A cysteine sits among the hydrophobic side chains of a largely helical site on the target, a bacterial ArsR family transcriptional regulator. The starting design, a 76-residue minibinder, meets this site with two helices. Every structure and every change in binding here comes from computation, not from experiment.

Target sequence: MSEFDVVAFCRALADETRQRILEILLEEGEKCVGDLVEQFNLSQPTISHHLSFLRQANLVARRREGKQVYYRANQDNIIHCCGMLFTRLIPDDLKLDAFTPTEDPEEEASPVVGEPGS

Starting binder: PSPRERMRRLKYKLIRILRFLLKVFKRELRQLKRALKRAEKAGDKRKARKTRRNIRYAKKMIAILIIAIRLLEGIP

The predicted pose of the binder on its target:
Amino acid sequence: MSEFDVVAFCRALADETRQRILEILLEEGEKCVGDLVEQFNLSQPTISHHLSFLRQANLVARRREGKQVYYRANQDNIIHCCGMLFTRLIPDDLKLDAFTPTEDPEEEASPVVGEPGS
Amino acid sequence: PSPRERMRRLKYKLIRILRFLLKVFKRELRQLKRALKRAEKAGDKRKARKTRRNIRYAKKMIAILIIAIRLLEGIP
């Protein structure tokens, strides 16, 4: 759903391979599974499992183009979830109203918990 | 593993998470600075004002992340 799950967010980031996958996607753009396998000494099923884990935590998105499935990092959601985490830890000095990929907040449904922003 | 070893392992996992998040916020800040230049060139005062607010927030988060990492690194 749209509720923030801090445990799932932290679990998704607590693996070095998953962090490296996200770094590659942020720096180099979209990748298919094969592209990612070439950058790791890991099997394709293992990389696919990590991508599924990241997708369930909403930290990557996938799209199909032709016969290929491409993944991209969901930078806005990563930023939003981090802000929500620190709001729980440092509530009054840290507001997340500025970090969502925002238009005016009233109409566009916000994809994440906390302050919708848009 | 001993309680101290368990604590040390958790500390390093958390530091790596915080460093990853720091990279993401630094990337966001670079994108926001470029967006501000575009909004100012276009004369879009509302967009420029919103983008400046987002830049201030990104800088605050970066500072918090740096401090958190430094404090964790200071724990034996």
């Amino acid at each position: 759903m749209s509720e923030f799950d801090v445990v799932a967010f932290c679990r998704a980031l607590a693996d070095e391979t998953r962090q490296r996958i996200l770094e590659i996607l942020l720096e180099e753009g979209e990748k298919c599974v094969g592209d990612l396998v070439e950058q790791f000494n890991l099997s394709q099923p293992t990389i696919s499992h990590h991508l599924s884990f990241l997708r369930q935590a909403n930290l990557v998105a996938r799209r199909r183009e032709g016969k290929q499935v491409y993944y991209r990092a969901n930078q806005d959601n990563i930023i939003h979830c981090c802000g929500m985490l620190f709001t729980r830890l440092i509530p009054d000095d840290l507001k997340l109203d500025a970090f969502t990929p925002t238009e005016d907040p009233e109409e566009e449904a916000s994809p994440v918990v906390g302050e919708p922003g848009s | 593993p001993s309680p101290r070893e368990r604590m040390r392992r958790l500390k390093y996992k958390l530091i790596r998470i915080l460093r990853f998040l720091l990279k993401v916020f630094k990337r966001e800040l670079r994108q926001l600075k470029r967006a501000l230049k575009r909004a100012e060139k276009a004369g879009d005062k509302r967009k420029a004002r919103k983008t400046r607010r987002n830049i201030r927030y990104a800088k605050k988060m970066i500072a918090i992340l740096i401090i958190a990492i430094r404090l964790l690194e200071g724990i034996p």

Each variant is made from, and compared with, the best design so far, called the baseline. Residues belong to the binder unless marked as the target's.

## Variant 1: Asn54Leu

Problem: What does Asn54Leu do to binding?

Solution: It is predicted to weaken binding. Asn54, in helix 2, rests against target Ala98. Leucine might seem a good partner for alanine, but the variant has no reliably modelled pose, so contacts cannot explain the loss. The starting design remains the baseline.

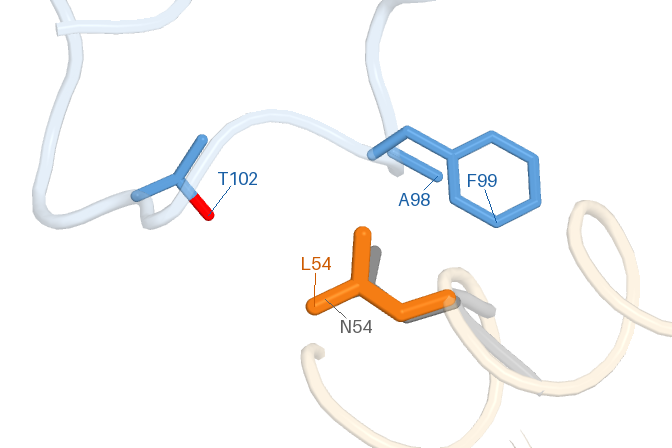
Asn54Leu laid onto the earlier pose, with the old side chain gray, the new one orange, and target Ala98, Phe99 and Thr102 blue. Only one of the repeated predictions is pictured each time, with dashes for its possible hydrogen bonds; a bond that most other predictions lack is treated as absent in the text.

## Variant 2: Leu18Met

Problem: Does Leu18Met reduce binding to the target?

Solution: Yes, it reduces predicted binding. Leu18, in helix 1, only grazes target Phe86, and with methionine the binder's placement is uncertain. So light a contact leaves the cause unclear. Leucine stays.

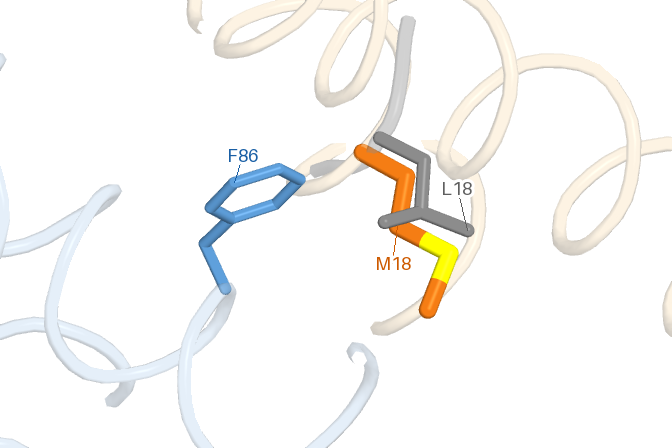
Leu18Met beside target Phe86.

## Variant 3: Leu65Val

Problem: Is Leu65Val deleterious to binding?

Solution: Yes, it is predicted to be deleterious. Leu65, in helix 2, lies against target Phe86. The valine variant cannot be placed with confidence, perhaps because the shorter side chain falls short of the ring. Leucine is kept.

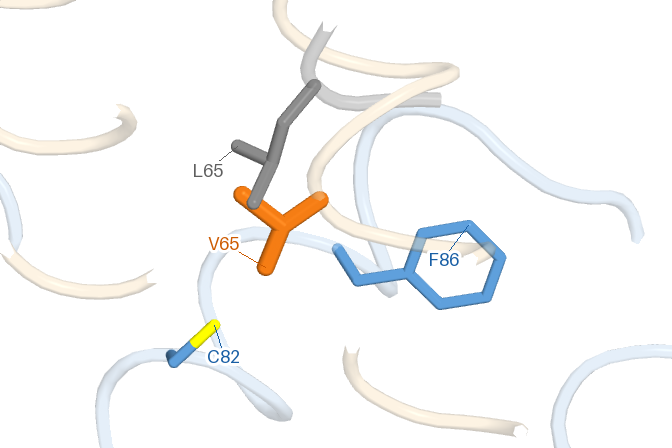
Leu65Val with target Cys82 and Phe86.

## Variant 4: Phe25Pro

Problem: What does Phe25Pro do to the strength of the complex?

Solution: It weakens the modelled complex. Phe25, in helix 1, covers target Ile79 and Cys82, whereas proline yields no dependable pose. Proline offers less hydrophobic surface and lacks a backbone NH, so it probably disturbs both packing and helix. Phenylalanine stays.

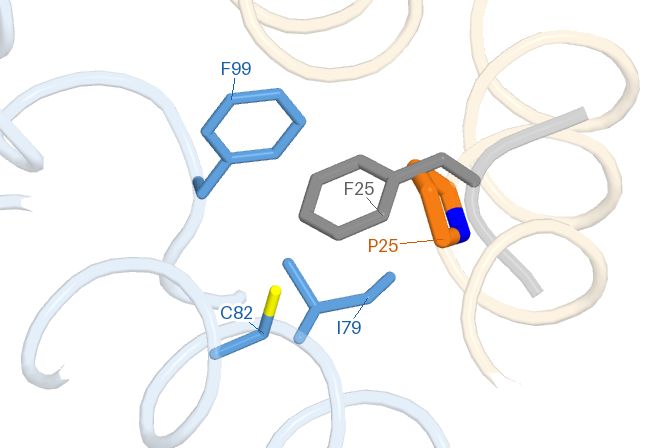
Phe25Pro laid onto the earlier pose, with target Ile79, Cys82 and Phe99.

## Variant 5: Ile64Gly

Problem: What does Ile64Gly do to binding?

Solution: It weakens computed binding. Ile64, in helix 2, touches target Ile90, and glycine leaves the pose in doubt. Removing the side chain likely costs that hydrophobic contact and loosens the helix. The baseline stands.

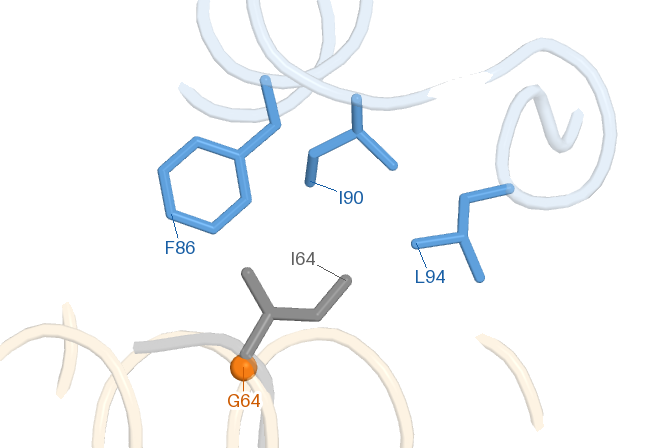
Ile64Gly with target Phe86, Ile90 and Leu94.

## Variant 6: Tyr57Leu

Problem: Does Tyr57Leu reduce binding to the target?

Solution: Yes, binding is expected to fall. Tyr57, in helix 2, spans target Leu94, Ala98 and Phe99. Leucine gives no trustworthy pose and may be too small to replace the ring. Tyrosine is retained.

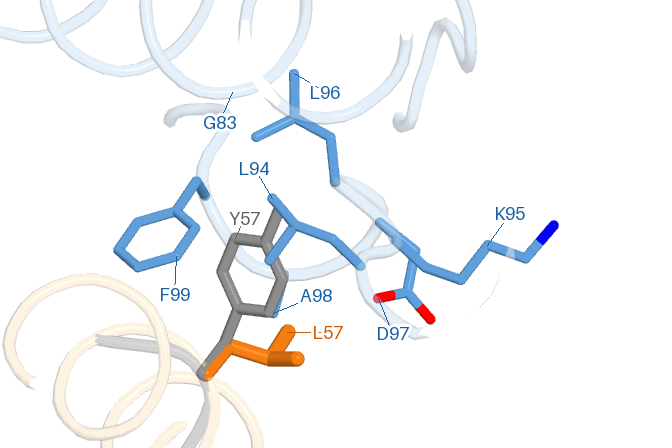
Tyr57Leu laid onto the earlier pose, with target residues including Leu94, Ala98 and Phe99.

## Variant 7: Ile17Met

Problem: Is Ile17Met deleterious to binding?

Solution: No, it is predicted to be advantageous. Ile17, in helix 1, contacts target Leu13 and Ala14; methionine meets target Cys10 and Leu13 as the binder shifts. Its flexible, unbranched chain probably fits this nonpolar patch better. Met17 joins the baseline.

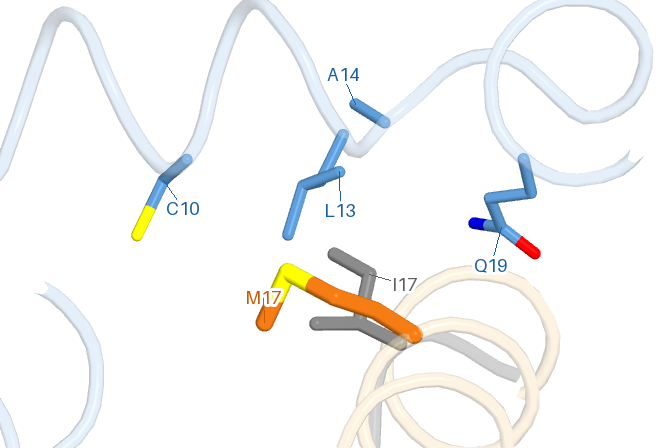
Ile17Met with target Cys10, Leu13, Ala14 and Gln19.

## Variant 8: Met17Leu

Problem: What does Met17Leu do to the strength of the complex?

Solution: It greatly weakens the modelled complex. Methionine's packing against target Cys10 and Leu13 gives way to an uncertain pose. Leucine is also hydrophobic, which suggests that reach and shape matter here. Methionine stays.

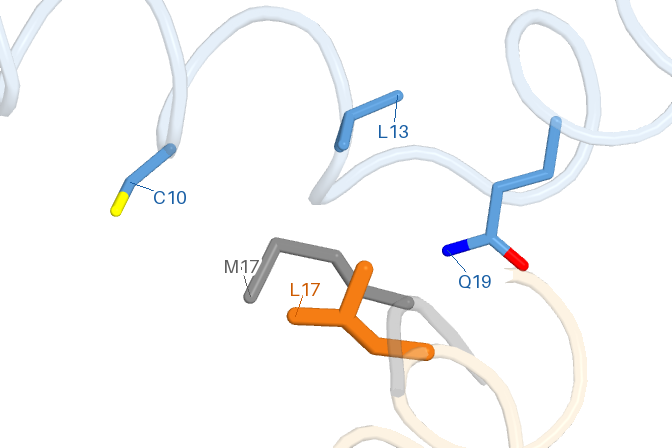
Met17Leu with target Cys10, Leu13 and Gln19.

## Variant 9: Arg16Ile

Problem: What does Arg16Ile do to binding?

Solution: It sharply weakens predicted binding. Arg16, in helix 1, lies along target Glu16 and forms a salt bridge with it. Isoleucine gives no reliable pose, plausibly because it leaves the carboxylate without a polar partner. Arginine is kept.

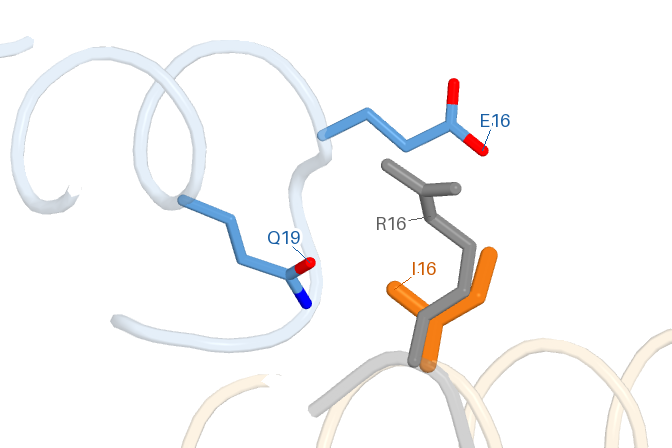
Arg16Ile with target Glu16 and Gln19.

## Variant 10: Lys13Thr

Problem: Does Lys13Thr reduce binding to the target?

Solution: No, it increases computed binding. Lys13, in helix 1, merely brushes target Ala14, while threonine settles against it in a shifted pose. A compact, uncharged side chain may allow a closer approach. Thr13 is carried forward.

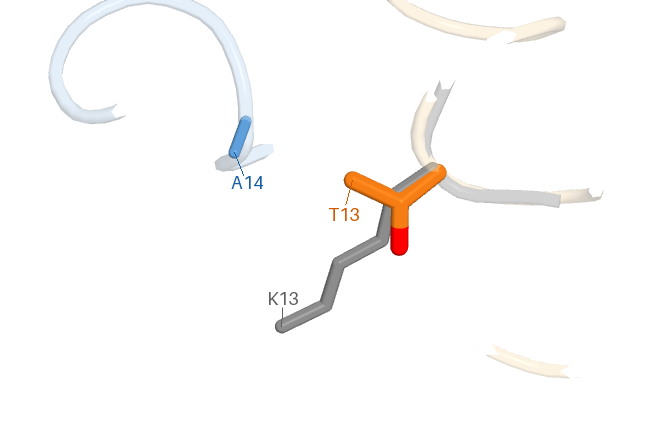
Lys13Thr beside target Ala14, with the old binder laid onto the new pose.

## Variant 11: Lys33His

Problem: Is Lys33His deleterious to binding?

Solution: No, it is predicted to be about neutral. The pose moves, but neither side chain at this helix 1 position keeps a contact with the target, which probably explains the indifference. The baseline keeps lysine.

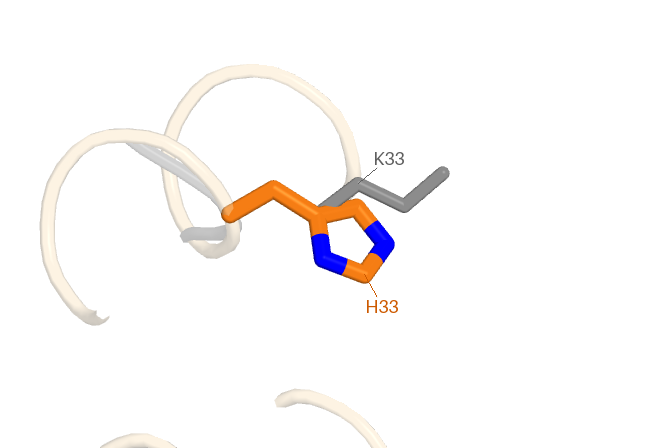
Lys33His with the old binder laid onto the new pose and no target residue near enough to draw.

## Variant 12: Leu29Val

Problem: What does Leu29Val do to the strength of the complex?

Solution: Nothing notable is predicted. Neither residue at this helix 1 position touches the target consistently. The binder shifts and Arg16 gains contact with target Gln19, without evident benefit. Leucine stays.

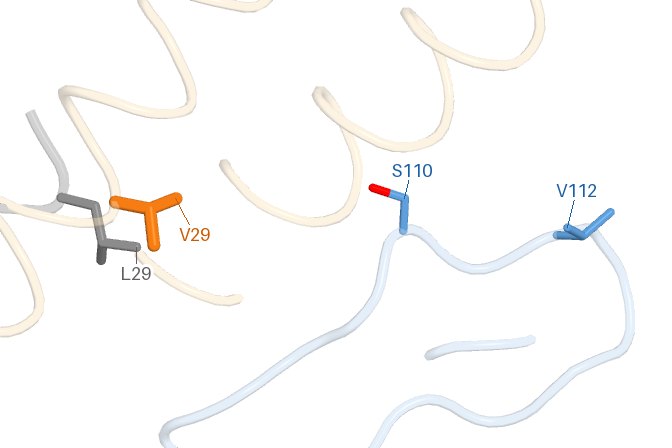
Leu29Val with target Ser110 and Val112.

## Variant 13: Met17Tyr

Problem: What does Met17Tyr do to binding?

Solution: It is expected to weaken binding greatly. Met17 rests on target Leu13 in this baseline, whereas tyrosine meets target Phe86 in a different pose. The rigid ring probably cannot fit where methionine does. The baseline is unchanged.

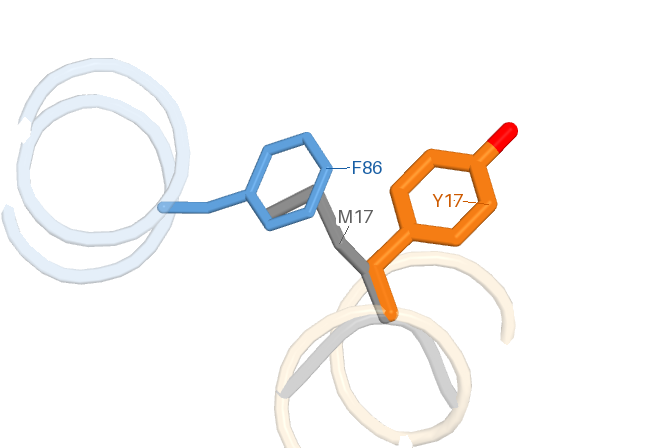
Met17Tyr beside target Phe86, with the old binder laid onto the new pose.

## Variant 14: Leu21Met

Problem: Does Leu21Met reduce binding to the target?

Solution: Yes, predicted binding drops steeply. Leu21, in helix 1, nestles among target Phe9, Leu13 and Cys82. Methionine trades target Leu13 for Leu85; in the shifted pose, Met17 gains target Ala14 but Met61 loses target Cys82. Leucine's branched shape seems to seat both helices better, and it is retained.

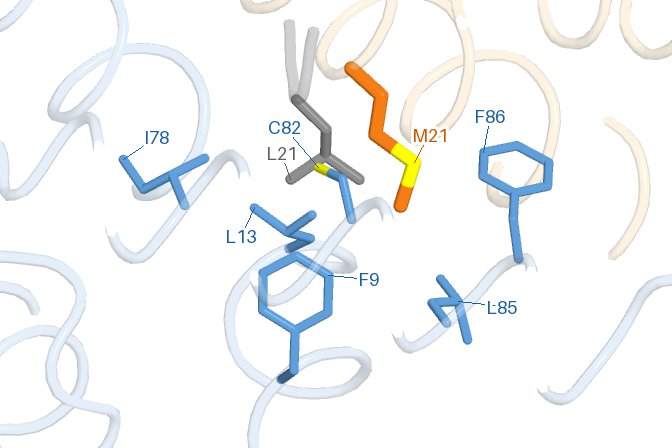
Leu21Met with target residues including Phe9, Leu13, Cys82 and Leu85.

## Variant 15: Glu28Trp

Problem: Is Glu28Trp deleterious to binding?

Solution: No, it is computed to be advantageous. Glu28, in helix 1, hydrogen-bonds to target Gln75 and touches target Ile79, but sits near the like charge of target Asp76. Tryptophan keeps only the contact with target Ile79. As the pose shifts, Val24 leaves that residue and Arg27 loses its hydrogen bond to target Gln75. Relief of repulsion, broader hydrophobic cover, or both may outweigh these losses. Trp28 enters the baseline.

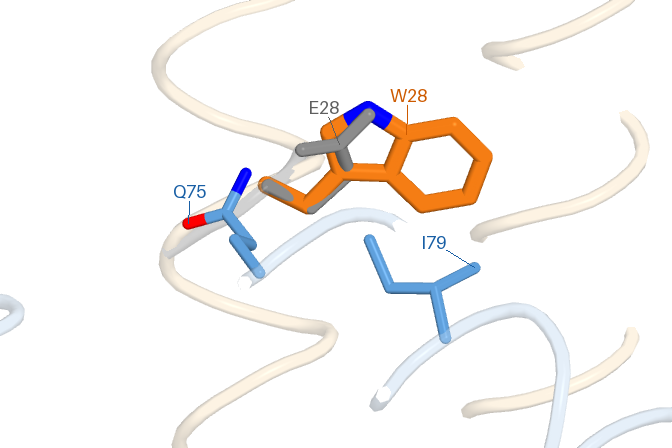
Glu28Trp with target Gln75 and Ile79, the old binder laid onto the new pose.

## Variant 16: Arg16Asn

Problem: What does Arg16Asn do to the strength of the complex?

Solution: Its predicted strength holds about steady. Arg16 now lies against target Glu16 without a salt bridge, and asparagine hydrogen-bonds to that glutamate. The binder shifts, and Tyr57 picks up target Leu96. Set beside the isoleucine result, this suggests that polarity matters more than charge here. Arginine stays.

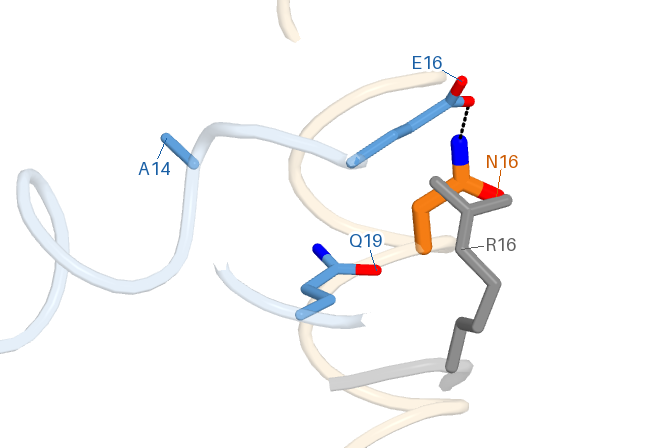
Arg16Asn with target Ala14, Glu16 and Gln19.

## Variant 17: Met17Trp

Problem: What does Met17Trp do to binding?

Solution: It severely weakens modelled binding. Tryptophan keeps methionine's contacts with target Cys10 and Leu13 and adds target Phe9 and Leu85. However, the pose shifts, Leu18 loses target Phe86, and Leu21 loses target Phe9 and Leu13. The bulky ring appears to displace its neighbours. Methionine is kept.

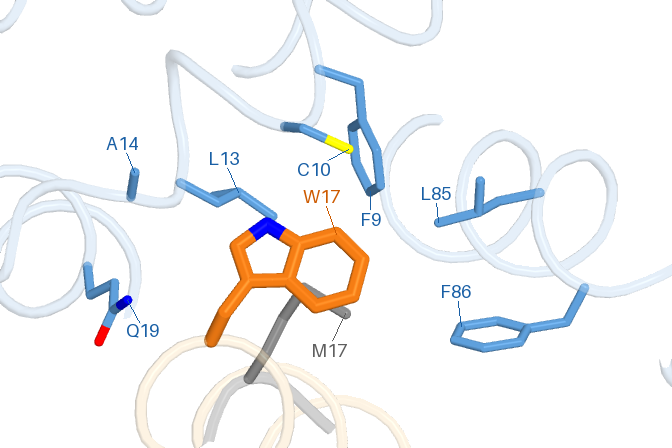
Met17Trp with target residues including Phe9, Cys10, Leu13 and Leu85.

## Variant 18: Leu65Arg

Problem: Does Leu65Arg reduce binding to the target?

Solution: Yes, a large reduction is predicted. Arginine gives up leucine's packing against target Phe86 and only skims target Cys82. The binder moves, parting Leu18 from target Phe86 and Leu21 from target Phe9. A charge probably suits this hydrophobic patch poorly. Leucine stays.

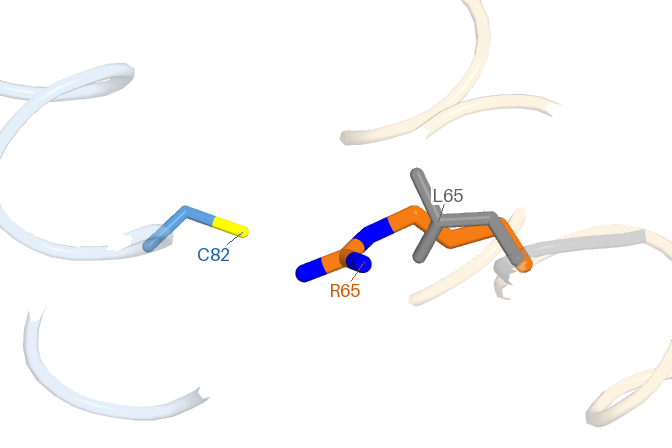
Leu65Arg beside target Cys82, with the old binder laid onto the new pose.

## Variant 19: Val24Met

Problem: Is Val24Met deleterious to binding?

Solution: Yes, it is expected to be deleterious. Val24, in helix 1, touches target Ile78. Methionine adds target Leu26 and Ile79, but the pose shifts and Leu21 loses target Phe9. The extra length may unsettle packing further along the helix. Valine is retained.

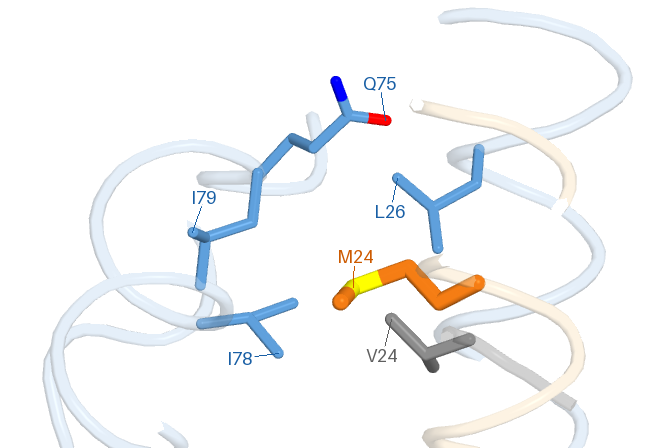
Val24Met with target Leu26, Gln75, Ile78 and Ile79.

## The best design

The best design of the series carries Lys13Thr + Ile17Met + Glu28Trp. It is predicted to bind far better than the start, and its interface is modelled with confidence.

Final binder: PSPRERMRRLKYTLIRMLRFLLKVFKRWLRQLKRALKRAEKAGDKRKARKTRRNIRYAKKMIAILIIAIRLLEGIP

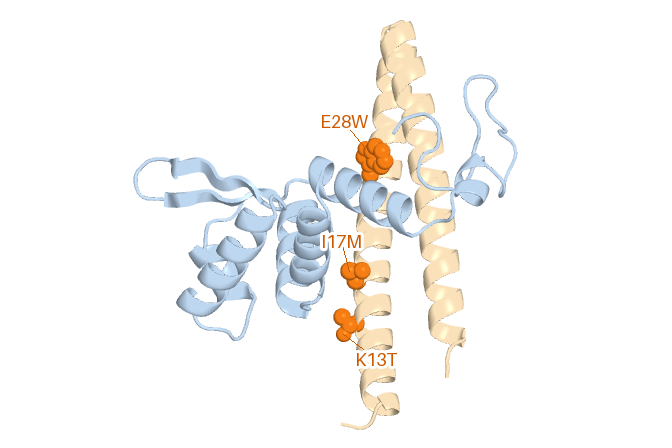
The whole final complex, with the target pale blue, the binder pale orange, and the side chains that differ from the start as orange spheres.

## What the target wants

The predictions favor a closely fitted hydrophobic face on helix 1. Flexible Met17 meets target Cys10 and Leu13, branched Leu21 meets target Phe9, Leu13 and Cys82, and small Val24 meets target Ile78. Aromatic Phe25 and Trp28 cover target Ile79, while compact Thr13 suits target Ala14. Nonpolar Met61, Ile64 and Leu65 from helix 2 join Leu18 around target Phe86.

Position 16 favors a polar side chain facing target Glu16. Other contacts go untested: Phe20 lies across target Leu13, Gln19, Leu22 and Glu23, Lys23 forms a salt bridge with target Glu23, Arg27 hydrogen-bonds to the backbone of target Leu26, and Gln31 to target Gln75.

The predictions disfavor branched or aromatic residues at 17, methionine at 18, 21 or 24, proline at 25, glycine at 64, and a shorter or charged residue at 65. Leucine at 54 or 57 also fares poorly, and an acid near target Asp76 is probably best avoided. A side chain that gains contacts can still lower predicted binding when its neighbours lose theirs.